The target is a DUF6884 domain-containing protein from Pseudomonadota.

Target sequence: MTDLYLISCVAKKRDRAVPAKDLYVSEWFCKAREYVESRSGIWYILSAKLGLVAPDQVVEPYDQTLNRMPIAERRAWAHRVRNQMDEQLPSGPSEEVRCIVLAGSRYREFLMEYLNGRFVVEIPMEHLAIGKQLQWLTKRR

Starting antibody Fv, with heavy chain (HC) and light chain (LC) each numbered sequentially: VH: QITLKESGPTLVKPTQTLTLTCTVSGFSLTSYEVHWIRQPPGKALEWLGVIYVSGGTDYNAAFMSRLTITKDNSKNQVVLTMNNMDPVDTATYYCARNRLLSSALKYWGQGTLVTVSS VL: DIQMTQSPSSLSASVGDRVTITCKASQDISSYLAWYQQKPGKAPKLLIYDASNRATGVPDRFSGSGYGTDFTFTISSLQPEDIATYFCQQSYSLPYTFGQGTKLEIK

All structures and binding effects described here were computed, and none was measured in an experiment.

## Trial 1: HC S54N

For HC S54N, the prediction was much weaker binding than the starting design, which remained the running best. The serine, in CDR-H2, had held target E109 through both backbone and side-chain hydrogen bonds. With asparagine, the antibody could not be placed reliably on the target. Asparagine can also donate hydrogen bonds, but its bulkier amide may not have fitted where a small hydroxyl had met the glutamate.

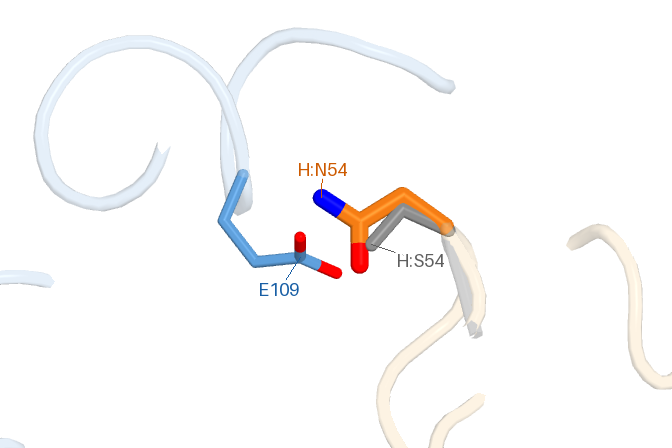
HC S54N laid onto the earlier design's pose, with the old side chain in gray, the new one in orange and target E109 in blue. In every panel, a dashed line is a polar contact in that particular model; the text counts only contacts that most of the models share.

## Trial 2: HC S31N/S102Y

Put simply, HC S31N/S102Y was predicted to make the binder stick more tightly than the running best. In CDR-H1, S31 had only grazed target E113, whereas the longer asparagine rested against it. In CDR-H3, S102 had lacked a stable partner, and the tyrosine just reached target R75. Next door, HC L101 gained packing against target H79 and R82.

The larger side chains may have helped both loops fit the target's helices, though neither substitution could be credited alone. Both were carried forward.

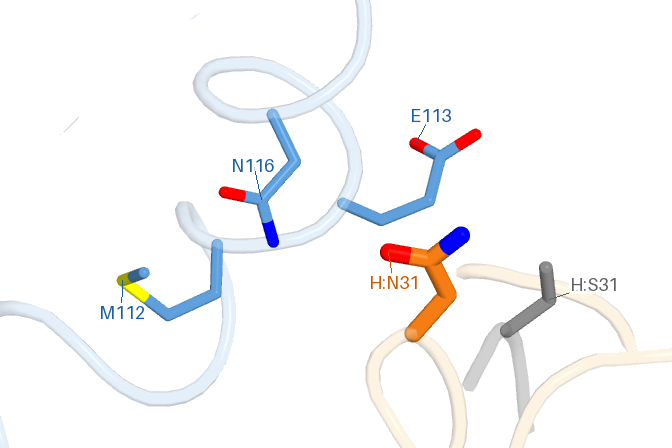
HC S31N with target M112, E113 and N116.

## Trial 3: HC K106E

Carrying HC K106E, the antibody was expected to be a stronger binder than the running best. Neither lysine nor glutamate at this CDR-H3 position made lasting contact with the target, but nearby HC S103 now packed against target R75. The benefit therefore seemed indirect. Reversing the charge may have shifted the loop, or made it a better electrostatic match for the target arginines it faced. The substitution was kept.

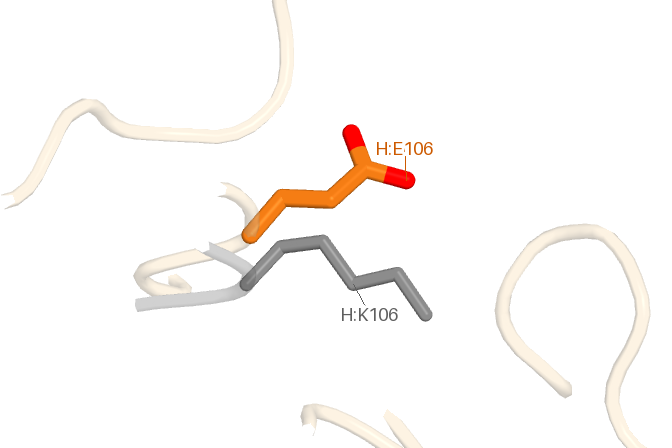
HC K106E, with no target residue close enough to be drawn.

## Trial 4: HC L100I

Applied to the running best, HC L100I was predicted to disfavor binding. The CDR-H3 leucine had lain against target E113, while isoleucine found no consistent partner. HC L101 also lost its packing on target R82, and target R75 lost both its packing with HC S103 and a hydrogen bond from LC Y96. A new contact between LC S93 and target P70 did not compensate.

Isoleucine is the same size as leucine but branches closer to the backbone, so shape probably mattered here. Leucine stayed.

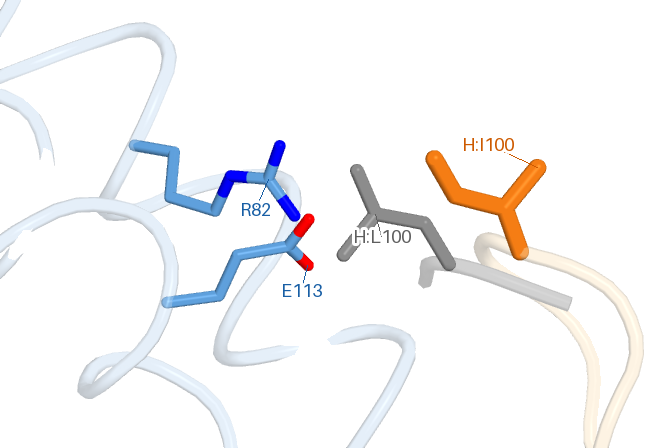
HC L100I with target R82 and E113.

## Trial 5: HC L101Q/LC Y32M

The computed verdict on HC L101Q/LC Y32M was greatly weakened binding relative to the running best. HC L101 had packed against target R82, and LC Y32, in CDR-L1, against target A72. The variant gave no trustworthy bound structure in which to read new contacts.

A polar glutamine in place of leucine and a flexible methionine in place of a flat ring could each have loosened the packing. Their effects could not be separated, and both were dropped.

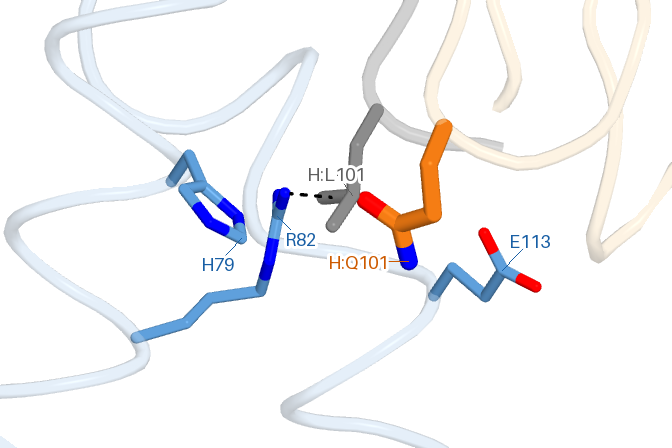
HC L101Q with target H79, R82 and E113.

## Trial 6: HC D58Y/L100K

In the prediction, HC D58Y/L100K made the binder stick far less tightly than the running best. D58, in CDR-H2, had formed a salt bridge with target R106, and HC L100 had leaned on target E113. How the variant would sit on the target was uncertain.

Tyrosine lacks the charge needed for that salt bridge. Lysine might in principle pair with target E113, but nothing showed that it did. Either change could have been costly, and neither was kept.

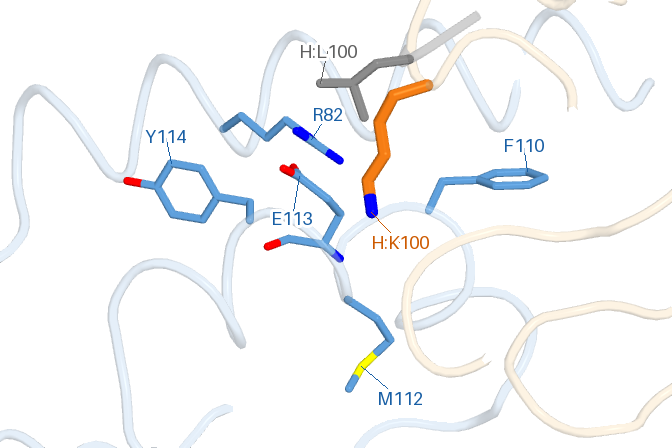
HC L100K laid onto the earlier design's pose, with target R82, F110, M112, E113 and Y114.

## Trial 7: HC T30S/E33N

With HC T30S/E33N, the antibody was modelled as a much weaker binder than the running best. Of these two CDR-H1 residues, T30 had only brushed target N116, while E33 had made a salt bridge with target R75. No dependable binding arrangement emerged for the variant. Removing the arginine's charged partner seemed a likelier cause than trimming a methyl group from threonine, although the pair could not establish that. Both were discarded.

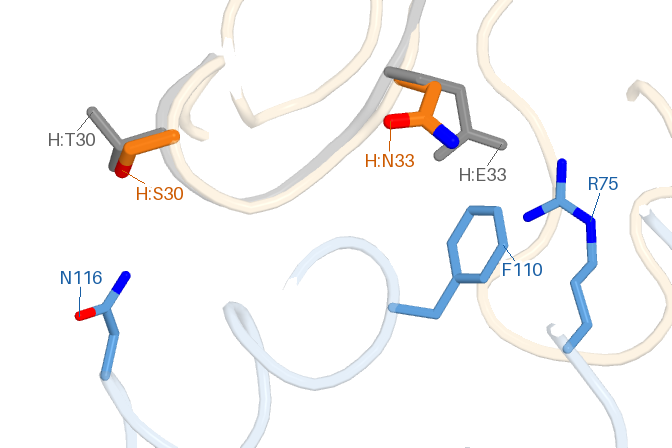
HC T30S/E33N laid onto the earlier design's pose, with target R75, F110 and N116.

## Trial 8: HC E33Q/LC L94K

Introduced into the running best, HC E33Q/LC L94K strongly disfavored predicted binding. HC E33 had paired with target R75, and LC L94, in CDR-L3, had made hydrophobic contact with target I71. The variant's placement was too uncertain to assign contacts.

Glutamine preserves glutamate's shape without its charge, while lysine brings a charge to a nonpolar contact. Either mismatch could have explained the loss, and the running best stayed as it was.

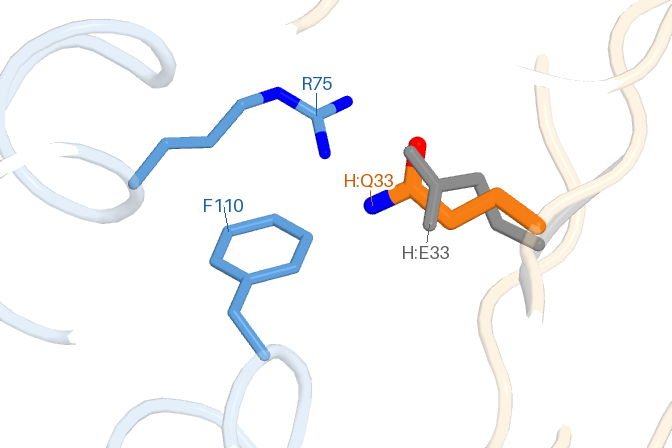
HC E33Q laid onto the earlier design's pose, with target R75 and F110.

## Trial 9: HC L100D

For HC L100D, the prediction was weakened binding relative to the running best. Where leucine had packed against target E113, aspartate placed one negative charge close to another. Repulsion probably added to the cost of the lost packing. Since uncharged isoleucine had also lost that contact and fared worse, leucine's fit appeared to matter in its own right. Leucine was retained.

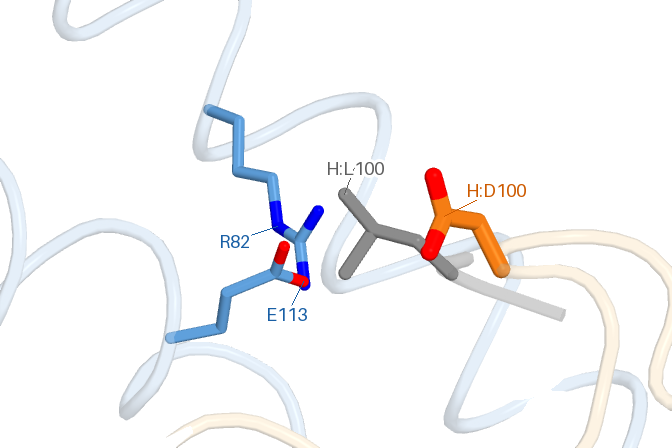
HC L100D with target R82 and E113.

## Trial 10: LC S31K

In short, LC S31K was predicted to make the binder stick much more tightly than the running best. Neither serine nor lysine at this CDR-L1 position touched the target consistently, and the contacts that changed lay elsewhere. HC V53 gained packing against target E109, and HC E33 came close to that same acidic residue. Meanwhile, target R75 lost its packing with HC S103 and its hydrogen bond with LC Y96.

These mixed changes did not explain so large a gain, though longer-range electrostatics may have contributed. The substitution joined the running best.

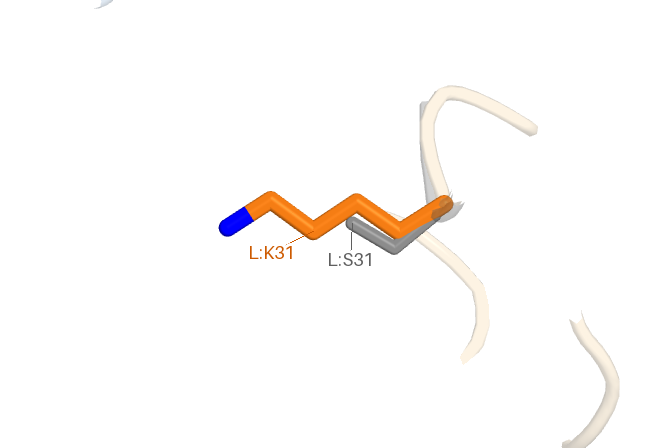
LC S31K, with no target residue close enough to be drawn.

## Trial 11: HC Y52D

Carrying HC Y52D, the antibody was expected to be a weaker binder than the running best. The CDR-H2 tyrosine had covered target E109 and F110. Aspartate gave up that packing and set a like charge beside target E109, both plausible reasons for the decline. Backbone hydrogen bonds from HC T30 to target N116 and from HC V53 to target E109 also disappeared.

HC S54 gained a hydrogen bond to target R108, and HC E33 no longer sat close to target E109, but this was not enough. Tyrosine stayed.

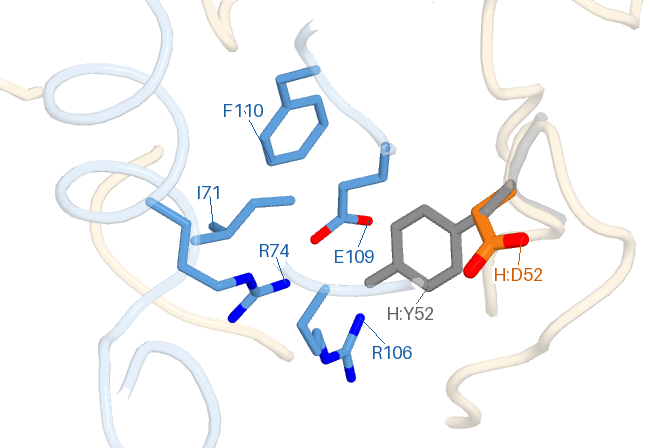
HC Y52D with target I71, R74, R106, E109 and F110.

## Trial 12: LC L94K

Applied alone to the running best, LC L94K was computed to disfavor binding sharply. Leucine had nestled against target I71, whereas the lysine variant had no convincing docked position. The likely problem was the cost of burying a charge against a hydrophobic side chain.

This also meant that the loss in trial 8 could not simply be blamed on HC E33Q, since the lysine might have been enough. It was not carried forward.

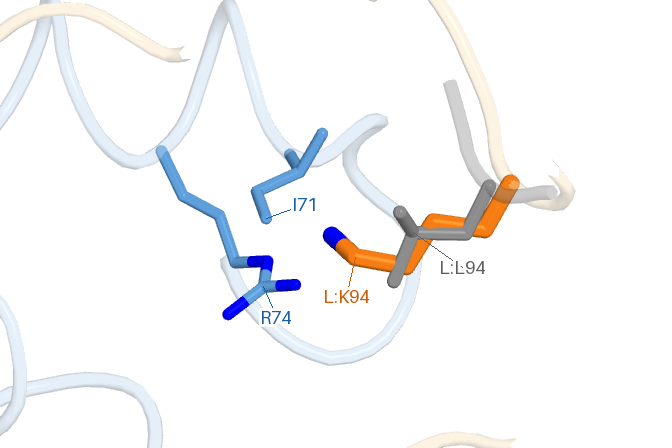
LC L94K laid onto the earlier design's pose, with target I71 and R74.

## Trial 13: HC E33D

The computed call on HC E33D was much weaker binding than the running best. Aspartate preserved the salt bridge with target R75 and even avoided the close approach to target E109. However, HC V53 and S54 both lost their backbone hydrogen bonds to target E109, and HC V53 lost its packing there too.

Aspartate is one methylene shorter than glutamate, so reaching the arginine may have pulled the binder out of position at CDR-H2. Charge alone seemed insufficient, and glutamate was retained.

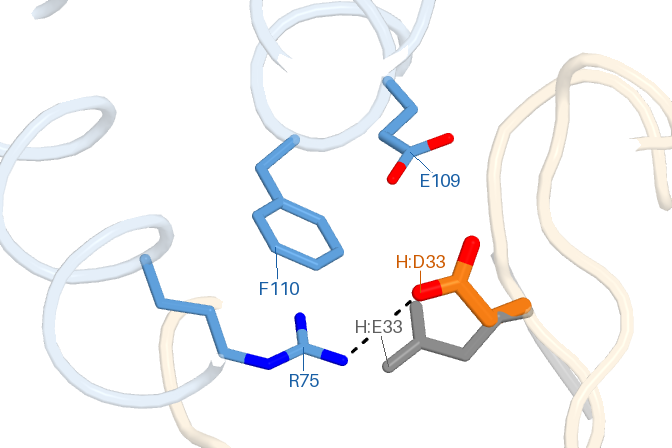
HC E33D with target R75, E109 and F110.

## Trial 14: HC L100W/LC Y92I

As modelled, HC L100W/LC Y92I made the binder hold the target far less tightly than the running best. Tryptophan kept leucine's packing against target E113 and added a hydrogen bond to it. In CDR-L3, isoleucine preserved tyrosine's backbone hydrogen bonds with target I71 and A72 and its contact with P70. It also packed against target A72, but lost both the packing and the hydrogen bond with E73. Elsewhere, HC V53 stopped packing against target E109, and HC E33 was no longer near that residue.

Losing the grip on target E73 may have been costly, or the bulky tryptophan may have displaced the heavy chain. Neither substitution was isolated, and neither was kept.

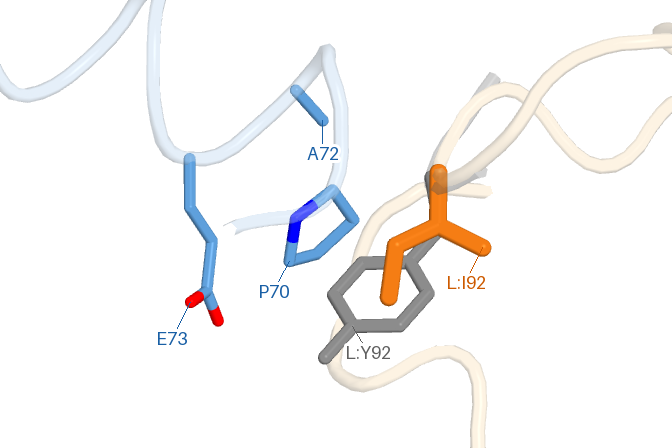
LC Y92I with target P70, A72 and E73.

## Trial 15: LC S93G/Y96A

With LC S93G/Y96A, the antibody was predicted to be a weaker binder than the running best. In CDR-L3, S93 had lightly touched target P70 and I71, and glycine skimmed only I71. LC Y96 had packed against target I71, a contact alanine did not maintain. HC Y52 picked up packing on target I71 and HC S103 on target R75, but HC N31 lost a hydrogen bond to target N116, and HC Y32 lost its packing on target E113.

Removing the ring probably left a gap, and glycine may have loosened the loop, though their shares were unknown. Both were dropped.

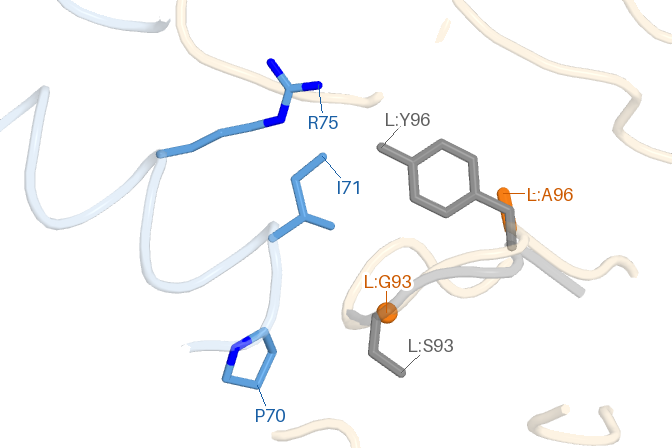
LC S93G/Y96A with target P70, I71 and R75.

## What this target wants from a binder

The best design overall came from trial 10. It carried HC S31N/S102Y/K106E and LC S31K, and its predicted binding was far better than that of the starting design.

Final sequence: VH: QITLKESGPTLVKPTQTLTLTCTVSGFSLTNYEVHWIRQPPGKALEWLGVIYVSGGTDYNAAFMSRLTITKDNSKNQVVLTMNNMDPVDTATYYCARNRLLYSALEYWGQGTLVTVSS VL: DIQMTQSPSSLSASVGDRVTITCKASQDISKYLAWYQQKPGKAPKLLIYDASNRATGVPDRFSGSGYGTDFTFTISSLQPEDIATYFCQQSYSLPYTFGQGTKLEIK

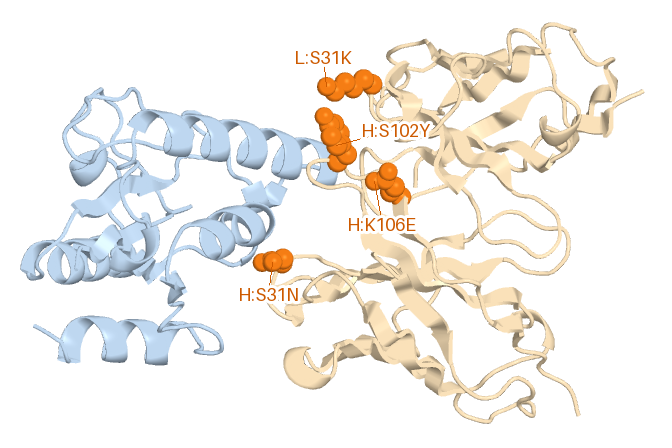
The whole final complex, with the target in pale blue, the binder in pale orange and the side chains that differ from the start as orange spheres.

The predictions favored acidic partners for the target's arginines: glutamate at HC 33 for R75 and, on less direct evidence, aspartate at HC 58 for R106. Around target E109 and F110, they favored an aromatic ring at HC 52 and a small serine at HC 54, with the CDR-H2 backbone close enough to hydrogen-bond. Leucine suited HC 100 against target E113. The best design also had leucine at HC 101 against target H79 and R82, and asparagine at HC 31 reaching target E113 and N116.

On the light chain, the preferred surface for target P70 through E73 was hydrophobic and aromatic. The clearest case was LC L94 against target I71, while the tyrosines at LC 32, 92 and 96 were only changed alongside other residues. Outside the direct contacts, the predictions favored glutamate at HC 106 and lysine at LC 31.

They argued against acids at HC 52 or 100, where the target presented its own glutamates, and against lysine facing target I71. They also warned against assuming that similar residues are interchangeable: HC S54N, L100I and E33D each changed the chemistry little, yet all lowered predicted binding.